The target was the ribosomal silencing factor RsfS from Myxococcota.

Target sequence: MANQAEGARLKTESSSPSSQTPVVGRELALKIAEAALEKKATRIEIIDVRDKVDYTDYVVVMSGRSDRQVAAIAGGVEEDLKHKYGARCSGVEGLPQGNWVLLDFGDVVVHIFHQDTRGYYDLEALWLDADRVEFEGQQANEGFVFP

Starting minibinder sequence: MTEEELFEKYKKLLKEMVNYAGVSAKEVETGGKLLITLKEVIYKKILKETGDEELATKLIERIMPEIEEYIRSQ

All structures were computer models, and the effects on binding were predicted from their interfaces rather than measured.

## Mutant 1

The substitution p.Glu16Arg, in the binder's first helix, was expected to leave affinity essentially unchanged. Glutamate and arginine both only grazed the target's Tyr120, so reversing the charge probably had little to act on. The starting design remained the running best.

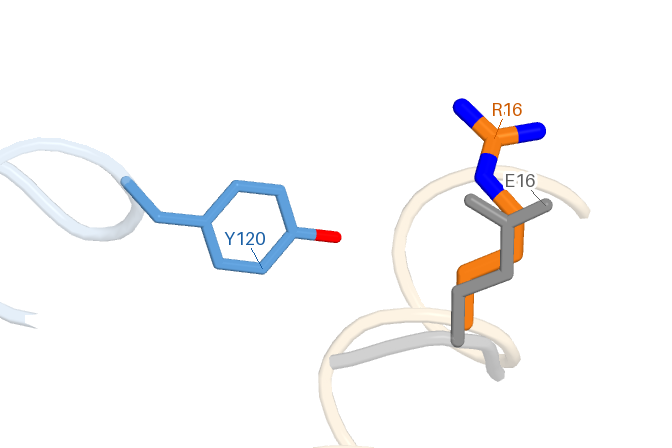
Close-up of p.Glu16Arg near the target's Tyr120, with the old side chain in gray, the new one in orange and target residues in blue. Here and below, any dashes link polar atoms that lie close in one sampled model; the discussion ignores those that don't recur across predictions.

## Mutant 2

Together, p.Leu13Arg and p.Glu16Pro were expected to reduce affinity sharply. Both first-helix positions had lightly touched the target's Tyr120; their replacements lay against Tyr121, with the binder in a different pose. Proline cannot donate a helical backbone hydrogen bond, and arginine put a charge in place of a hydrophobic side chain, so either could have unsettled the helix.

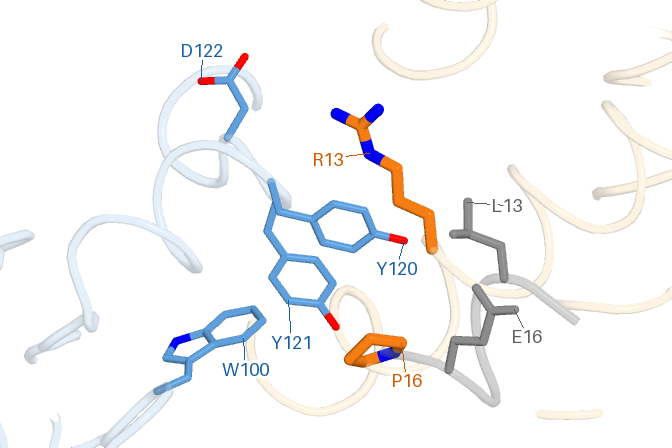
The p.Leu13Arg and p.Glu16Pro substitutions, with the target's Trp100, Tyr120, Tyr121 and Asp122.

## Mutant 3

Combining p.Leu13Phe with p.Val41Lys was expected to cause a large loss of affinity. The pose changed here too. Phe13 met the target's Tyr120 and Tyr121, while Lys41, in the second helix, abandoned valine's contact with the target's Leu126 for a salt bridge to Asp122 and hydrogen bonds to the backbone of Tyr121 and Asp122. These new interactions apparently could not compensate for the original fit.

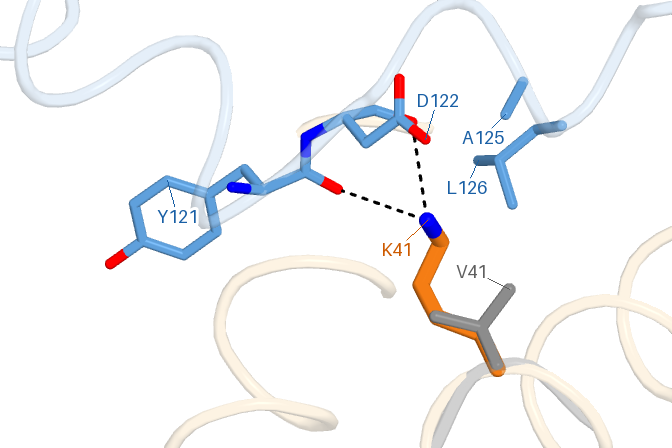
The p.Val41Lys substitution beside the target's Tyr121, Asp122, Ala125 and Leu126, with the old binder superimposed on the new pose.

## Mutant 4

No appreciable change in affinity was expected from p.Thr30Ser with p.Ile71Leu. These conservative swaps, in the second and third helices respectively, made no persistent contact with the target before or after, and neither was kept.

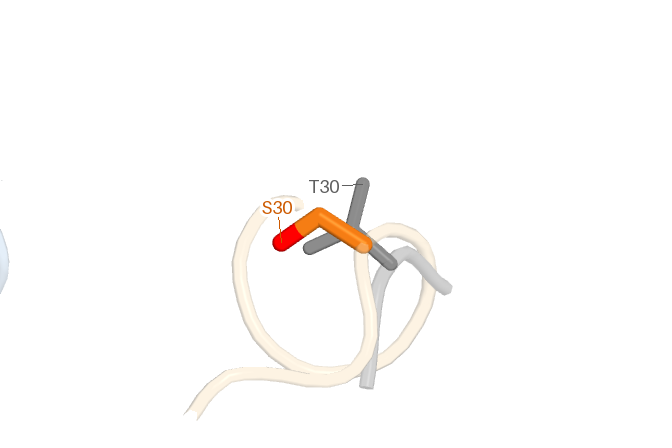
Close-up of p.Thr30Ser, with no target residue near enough to be drawn.

## Mutant 5

With p.Ala21Ser, affinity was expected to stay about the same. This first-helix residue hydrogen-bonded to the target's Tyr121 through its backbone, which serine did just as alanine had. The added hydroxyl found no partner on the target.

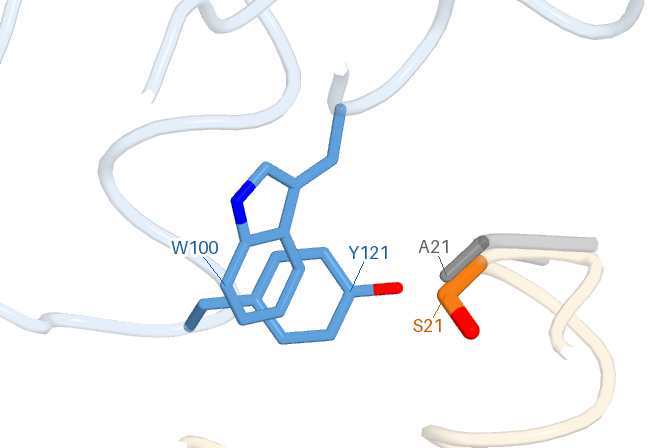
The p.Ala21Ser substitution beside the target's Trp100 and Tyr121.

## Mutant 6

The second-helix pair p.Lys33Asn and p.Ile36Asn was expected to reduce affinity. Lys33 had lain along the target's Tyr55, Leu102 and Asp104, forming a salt bridge with the last. The shorter, neutral Asn33 kept only the Leu102 contact and a backbone hydrogen bond to the target's Glu93, and Asn36 lost isoleucine's hold on Tyr55. A new hydrogen bond from the binder's Glu27 to the target's Gly94 backbone seemed too little to offset these losses.

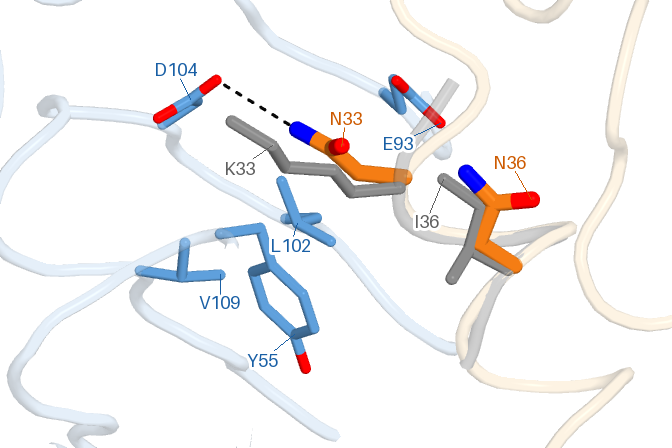
The p.Lys33Asn and p.Ile36Asn substitutions, with the target's Tyr55, Glu93, Leu102, Asp104 and Val109.

## Mutant 7

Introducing p.Tyr20Trp and p.Gly22Thr was expected to lower affinity. In the first helix, Tyr20 had nestled among the target's Asn99, Thr117, Tyr120 and Tyr121. Tryptophan retained the backbone hydrogen bond to Asn99 but lost the packing there and the hydrogen bond to Thr117. In the adjoining loop, Thr22 pressed more closely on the target's Gln97. Either the larger ring or the loss of a flexible glycine could have been responsible.

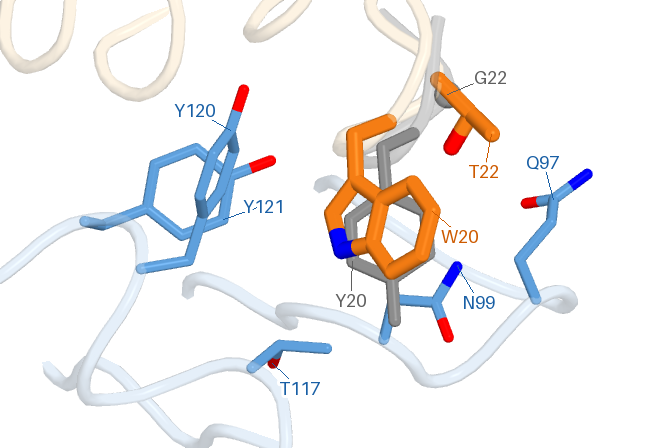
The p.Tyr20Trp and p.Gly22Thr substitutions among the target's Gln97, Asn99, Thr117, Tyr120 and Tyr121.

## Mutant 8

On its own, p.Tyr20Phe was expected to reduce affinity. Without the hydroxyl, the ring lost its hydrogen bond to the target's Thr117, along with its Tyr120 contact. The binder's Met17 also lost its backbone hydrogen bond to the target's Tyr121, although the binder's Glu27 gained a bond to the target's Gly94 backbone. Phenylalanine may have kept the burden of a rigid ring without tyrosine's polar compensation.

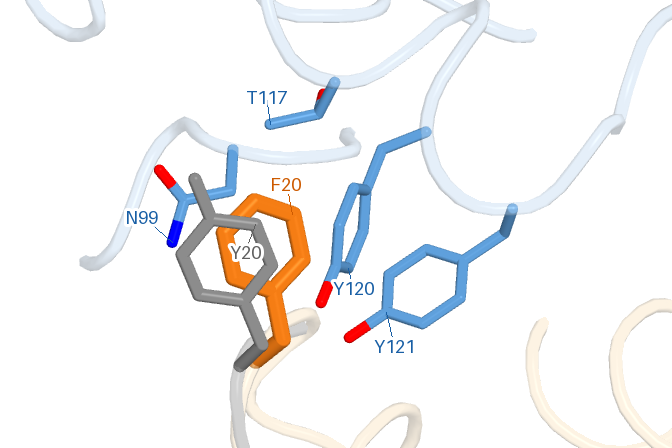
The p.Tyr20Phe substitution among the target's Asn99, Thr117, Tyr120 and Tyr121.

## Mutant 9

A drop in affinity was expected for p.Glu27Asn with p.Lys33Phe. Asn27, in the binder's loop, removed a like-charge approach to the target's Glu93 but kept little contact with it. Phe33 covered the target's Tyr55, Leu102 and Asp104 and also reached Val109, yet could form no salt bridge. As in mutant 6, losing the charge opposite Asp104 was a plausible cause, though it was not isolated.

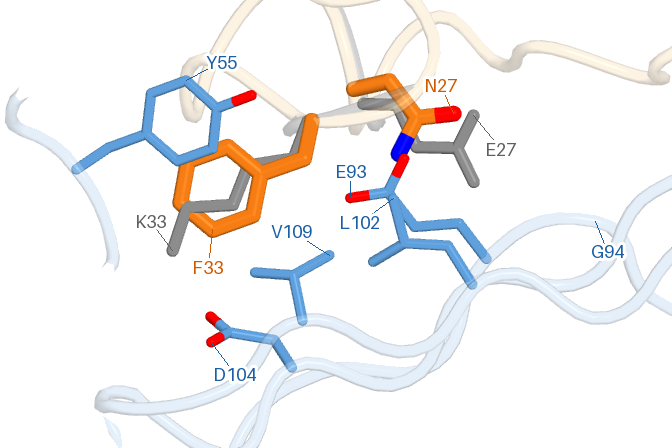
The p.Lys33Phe and p.Glu27Asn substitutions, with the target's Tyr55, Glu93, Gly94, Leu102, Asp104 and Val109.

## Mutant 10

The substitution p.Tyr20Gly was expected to enhance affinity, and this mutant became the running best. Glycine gave up all of tyrosine's side-chain interactions, leaving only the backbone hydrogen bond to the target's Asn99. The contacts did not explain the gain. Given the phenylalanine and tryptophan results, one possibility was that aromatic rings fitted awkwardly here, with tyrosine's hydroxyl only partly offsetting the cost.

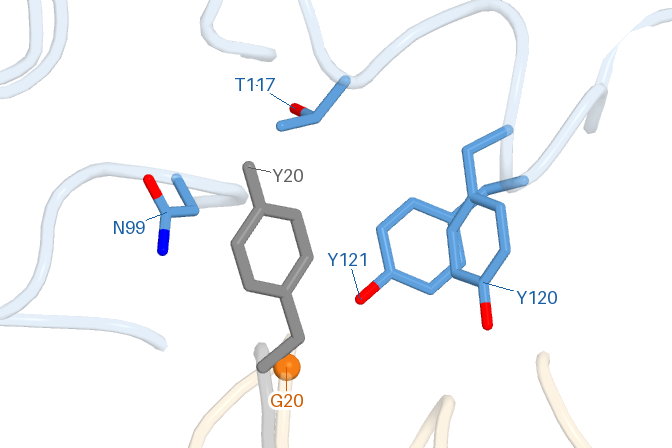
Close-up of p.Tyr20Gly with the target's Asn99, Thr117, Tyr120 and Tyr121.

## Mutant 11

Adding p.Gly20Leu and p.Val41Ile was expected to enhance affinity further, and both were carried forward. Leu20 kept the backbone bond to the target's Asn99 and restored packing against Asn99, Tyr120 and Tyr121. Ile41 held the target's Leu126 and extended to Trp100, although the binder's Thr37 lost contact with the target's Leu123. Both aliphatic side chains plausibly filled hydrophobic space, and leucine favors a helix more than glycine does, but their contributions could not be separated.

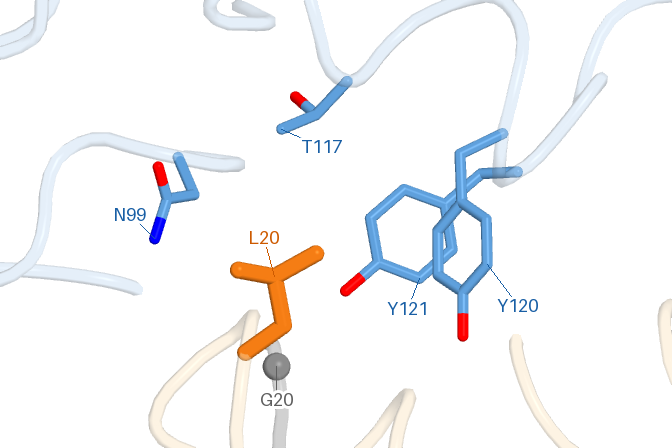
The p.Gly20Leu substitution among the target's Asn99, Thr117, Tyr120 and Tyr121.

## Mutant 12

Against the new running best, p.Leu20Glu with p.Leu34Tyr was expected to reduce affinity. Glu20 lost the backbone bond to the target's Asn99 and merely skimmed the aromatic patch, a poor setting for a carboxylate. In the second helix, Tyr34 kept leucine's contacts with the target's Glu93 and Trp100, added Leu102 and hydrogen-bonded to the Trp100 backbone. However, the binder's residues 33 and 34 both lost backbone bonds to Glu93, and new bonds to the target's Tyr55 apparently did not compensate.

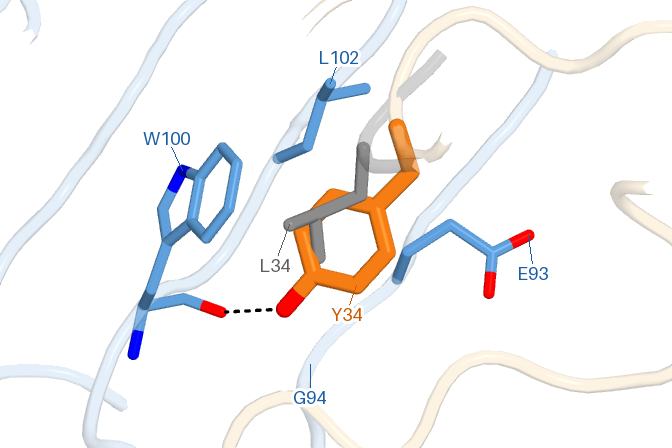
The p.Leu34Tyr substitution beside the target's Glu93, Gly94, Trp100 and Leu102.

## Mutant 13

The combination of p.Glu29Val and p.Gly31Leu was expected to enhance affinity and gave the next running best. Neither second-helix position had steadily touched the target, and Val29 and Leu31 only brushed its Asp104 and Glu93, respectively.

The benefit was probably indirect. The binder's Glu27 left its like-charge encounter with Glu93, which now hydrogen-bonded to the backbone of the binder's Ser24 instead of Lys33. The binder's Leu13 and Leu20 also settled against the target's Tyr120 and Thr117, respectively. Removing an acid and replacing a helical glycine may have reseated the loop and helix.

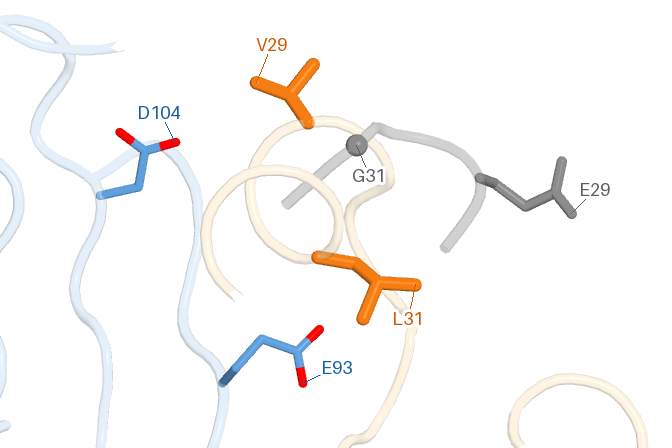
The p.Glu29Val and p.Gly31Leu substitutions near the target's Glu93 and Asp104, with the old binder superimposed on the new pose.

## Mutant 14

Affinity was expected to remain much the same with p.Glu40Tyr, in the second helix. Tyrosine kept glutamate's contact with the target's Leu126 and added Val53. The binder's Lys44 reached the target's Ala125, but the binder's Thr37 lost its hydrogen bond to the target's Tyr55, so gains and losses may have cancelled.

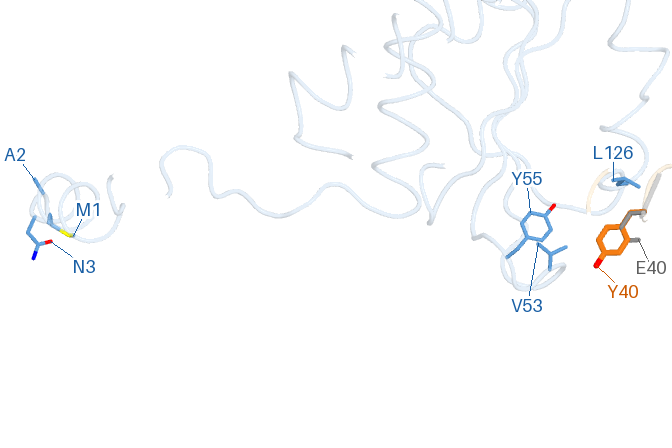
The p.Glu40Tyr substitution, with nearby target residues including Val53, Tyr55 and Leu126.

## Mutant 15

The substitution p.Lys44Gln was expected to have little effect on affinity. Lysine, farther along the second helix, had rested against the target's Leu126, whereas glutamine scarcely reached it. That contact appeared to be peripheral.

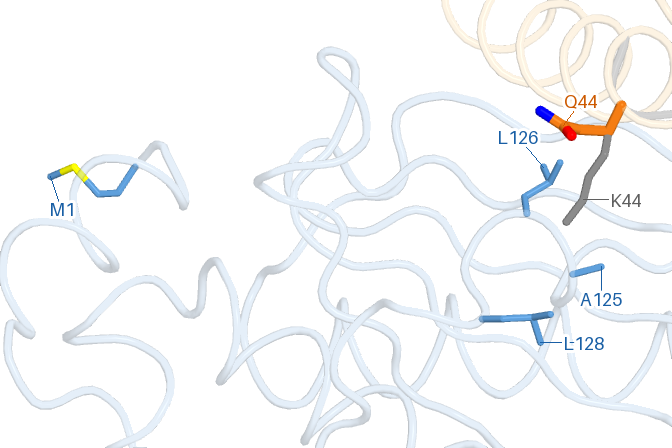
Close-up of p.Lys44Gln with the target's Met1, Ala125, Leu126 and Leu128.

## Mutant 16

For p.Glu40Trp, the expected affinity was about that of the running best. Tryptophan leaned on the target's Leu126 as glutamate had, and its larger surface found no further steady partner.

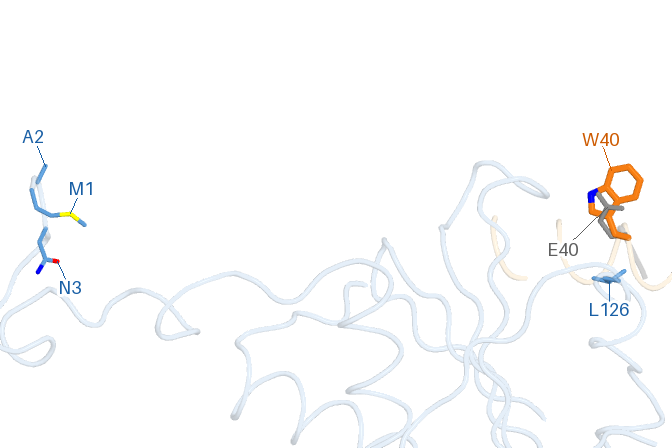
The p.Glu40Trp substitution, with the target's Met1, Ala2, Asn3 and Leu126.

## Mutant 17

Pairing p.Leu13Phe with p.Lys33His was expected to reduce affinity greatly. Phe13 touched the target's Tyr120 as leucine had. His33, shorter than lysine and mostly neutral, traded the salt bridge with the target's Asp104 for a hydrogen bond and lost its bond to the Tyr55 backbone. The binder's Thr30 also let go of Asp104, and the binder's Ala25 lost its backbone bond to the target's Glu93. Disruption of this network was a likely cause, but Phe13, also present in mutant 3, could have contributed.

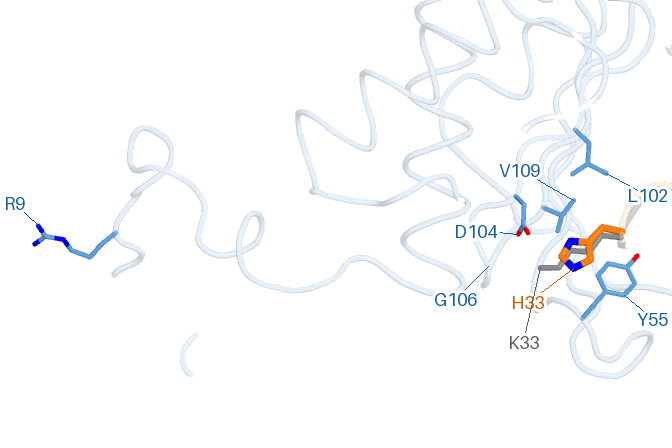
The p.Lys33His substitution, with nearby target residues including Tyr55, Leu102 and Asp104.

## Mutant 18

The third-helix substitution p.Glu61Ala was expected to be neutral for affinity. Neither side chain made lasting contact with the target, consistent with a position outside the interface.

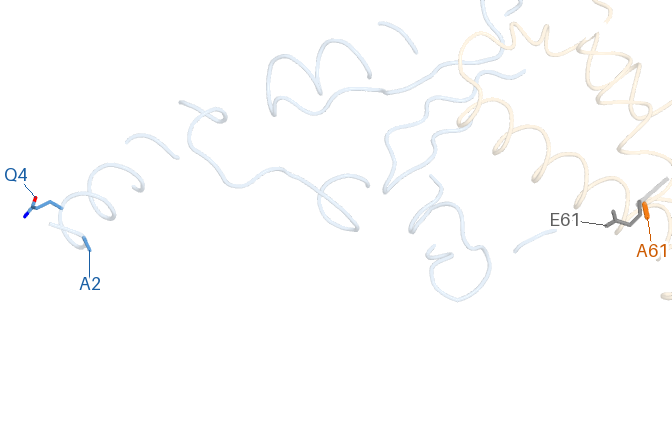
Close-up of p.Glu61Ala with the target's Ala2 and Gln4.

## Mutant 19

Together, p.Glu16Gln and p.Glu40Lys were expected to leave affinity about where it was. Gln16 still only grazed the target's Tyr120, and Lys40 kept the contact with the target's Leu126 despite the reversed charge. As in mutant 14, the binder's Lys44 gained contact with Ala125 while its Thr37 lost the bond to Tyr55. Neither substitution was kept.

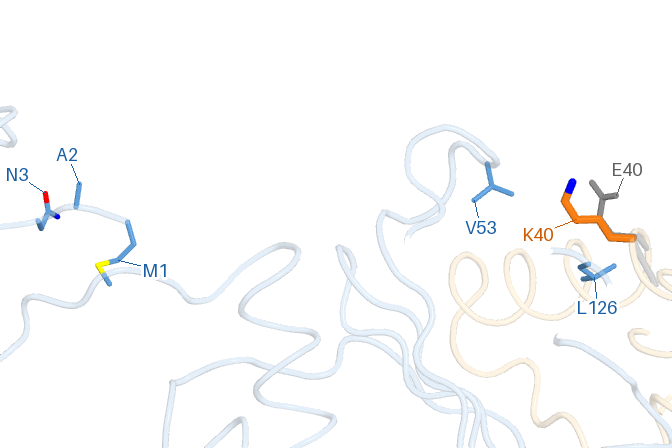
The p.Glu40Lys substitution, with nearby target residues including Val53 and Leu126.

## The final design

The best design overall was mutant 13, which differed from the start by p.Tyr20Leu, p.Glu29Val, p.Gly31Leu and p.Val41Ile. Its interface was modelled with confidence, and its expected affinity was far higher than the starting design's.

Final sequence: MTEEELFEKYKKLLKEMVNLAGVSAKEVVTLGKLLITLKEIIYKKILKETGDEELATKLIERIMPEIEEYIRSQ

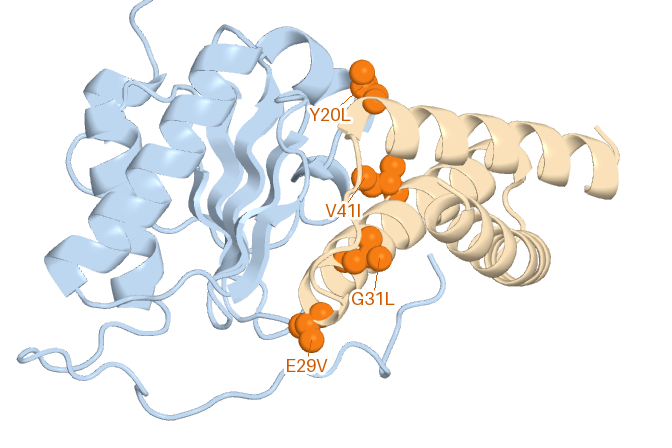
The final complex, with the target in pale blue, the binder in pale orange and side chains that differ from the start as orange spheres.

## What the predictions favored

The predictions favored aliphatic side chains against the target's aromatic and hydrophobic surface. The binder's Leu13, Met17 and Leu20 covered the patch around the target's Tyr120 and Tyr121, while its Leu34, Thr37, Leu38 and Ile41 spanned the target's Trp100, Leu102, Tyr121, Leu123 and Leu126. At binder position 20, glycine outperformed tyrosine, and leucine, introduced with Ile41, did better still.

On the polar side, they favored a long, positive side chain at binder position 33, with Lys33 and Thr30 engaging the target's Asp104 and Ile36 flanking its Tyr55. The binder's loop backbone at Ser24 and Ala25 bonded to the target's Glu93, an arrangement seen with Val29 and Leu31 in place. Binder positions 40, 44 and 61 tolerated the changes tried, as did position 16 apart from the proline-containing mutant.

The predictions argued against aromatic rings at binder position 20. Replacing Leu13 or Lys33, or introducing Pro16, Glu20, Tyr34, Asn36 or Lys41, also accompanied lower predicted affinity, although each was tried only with another substitution.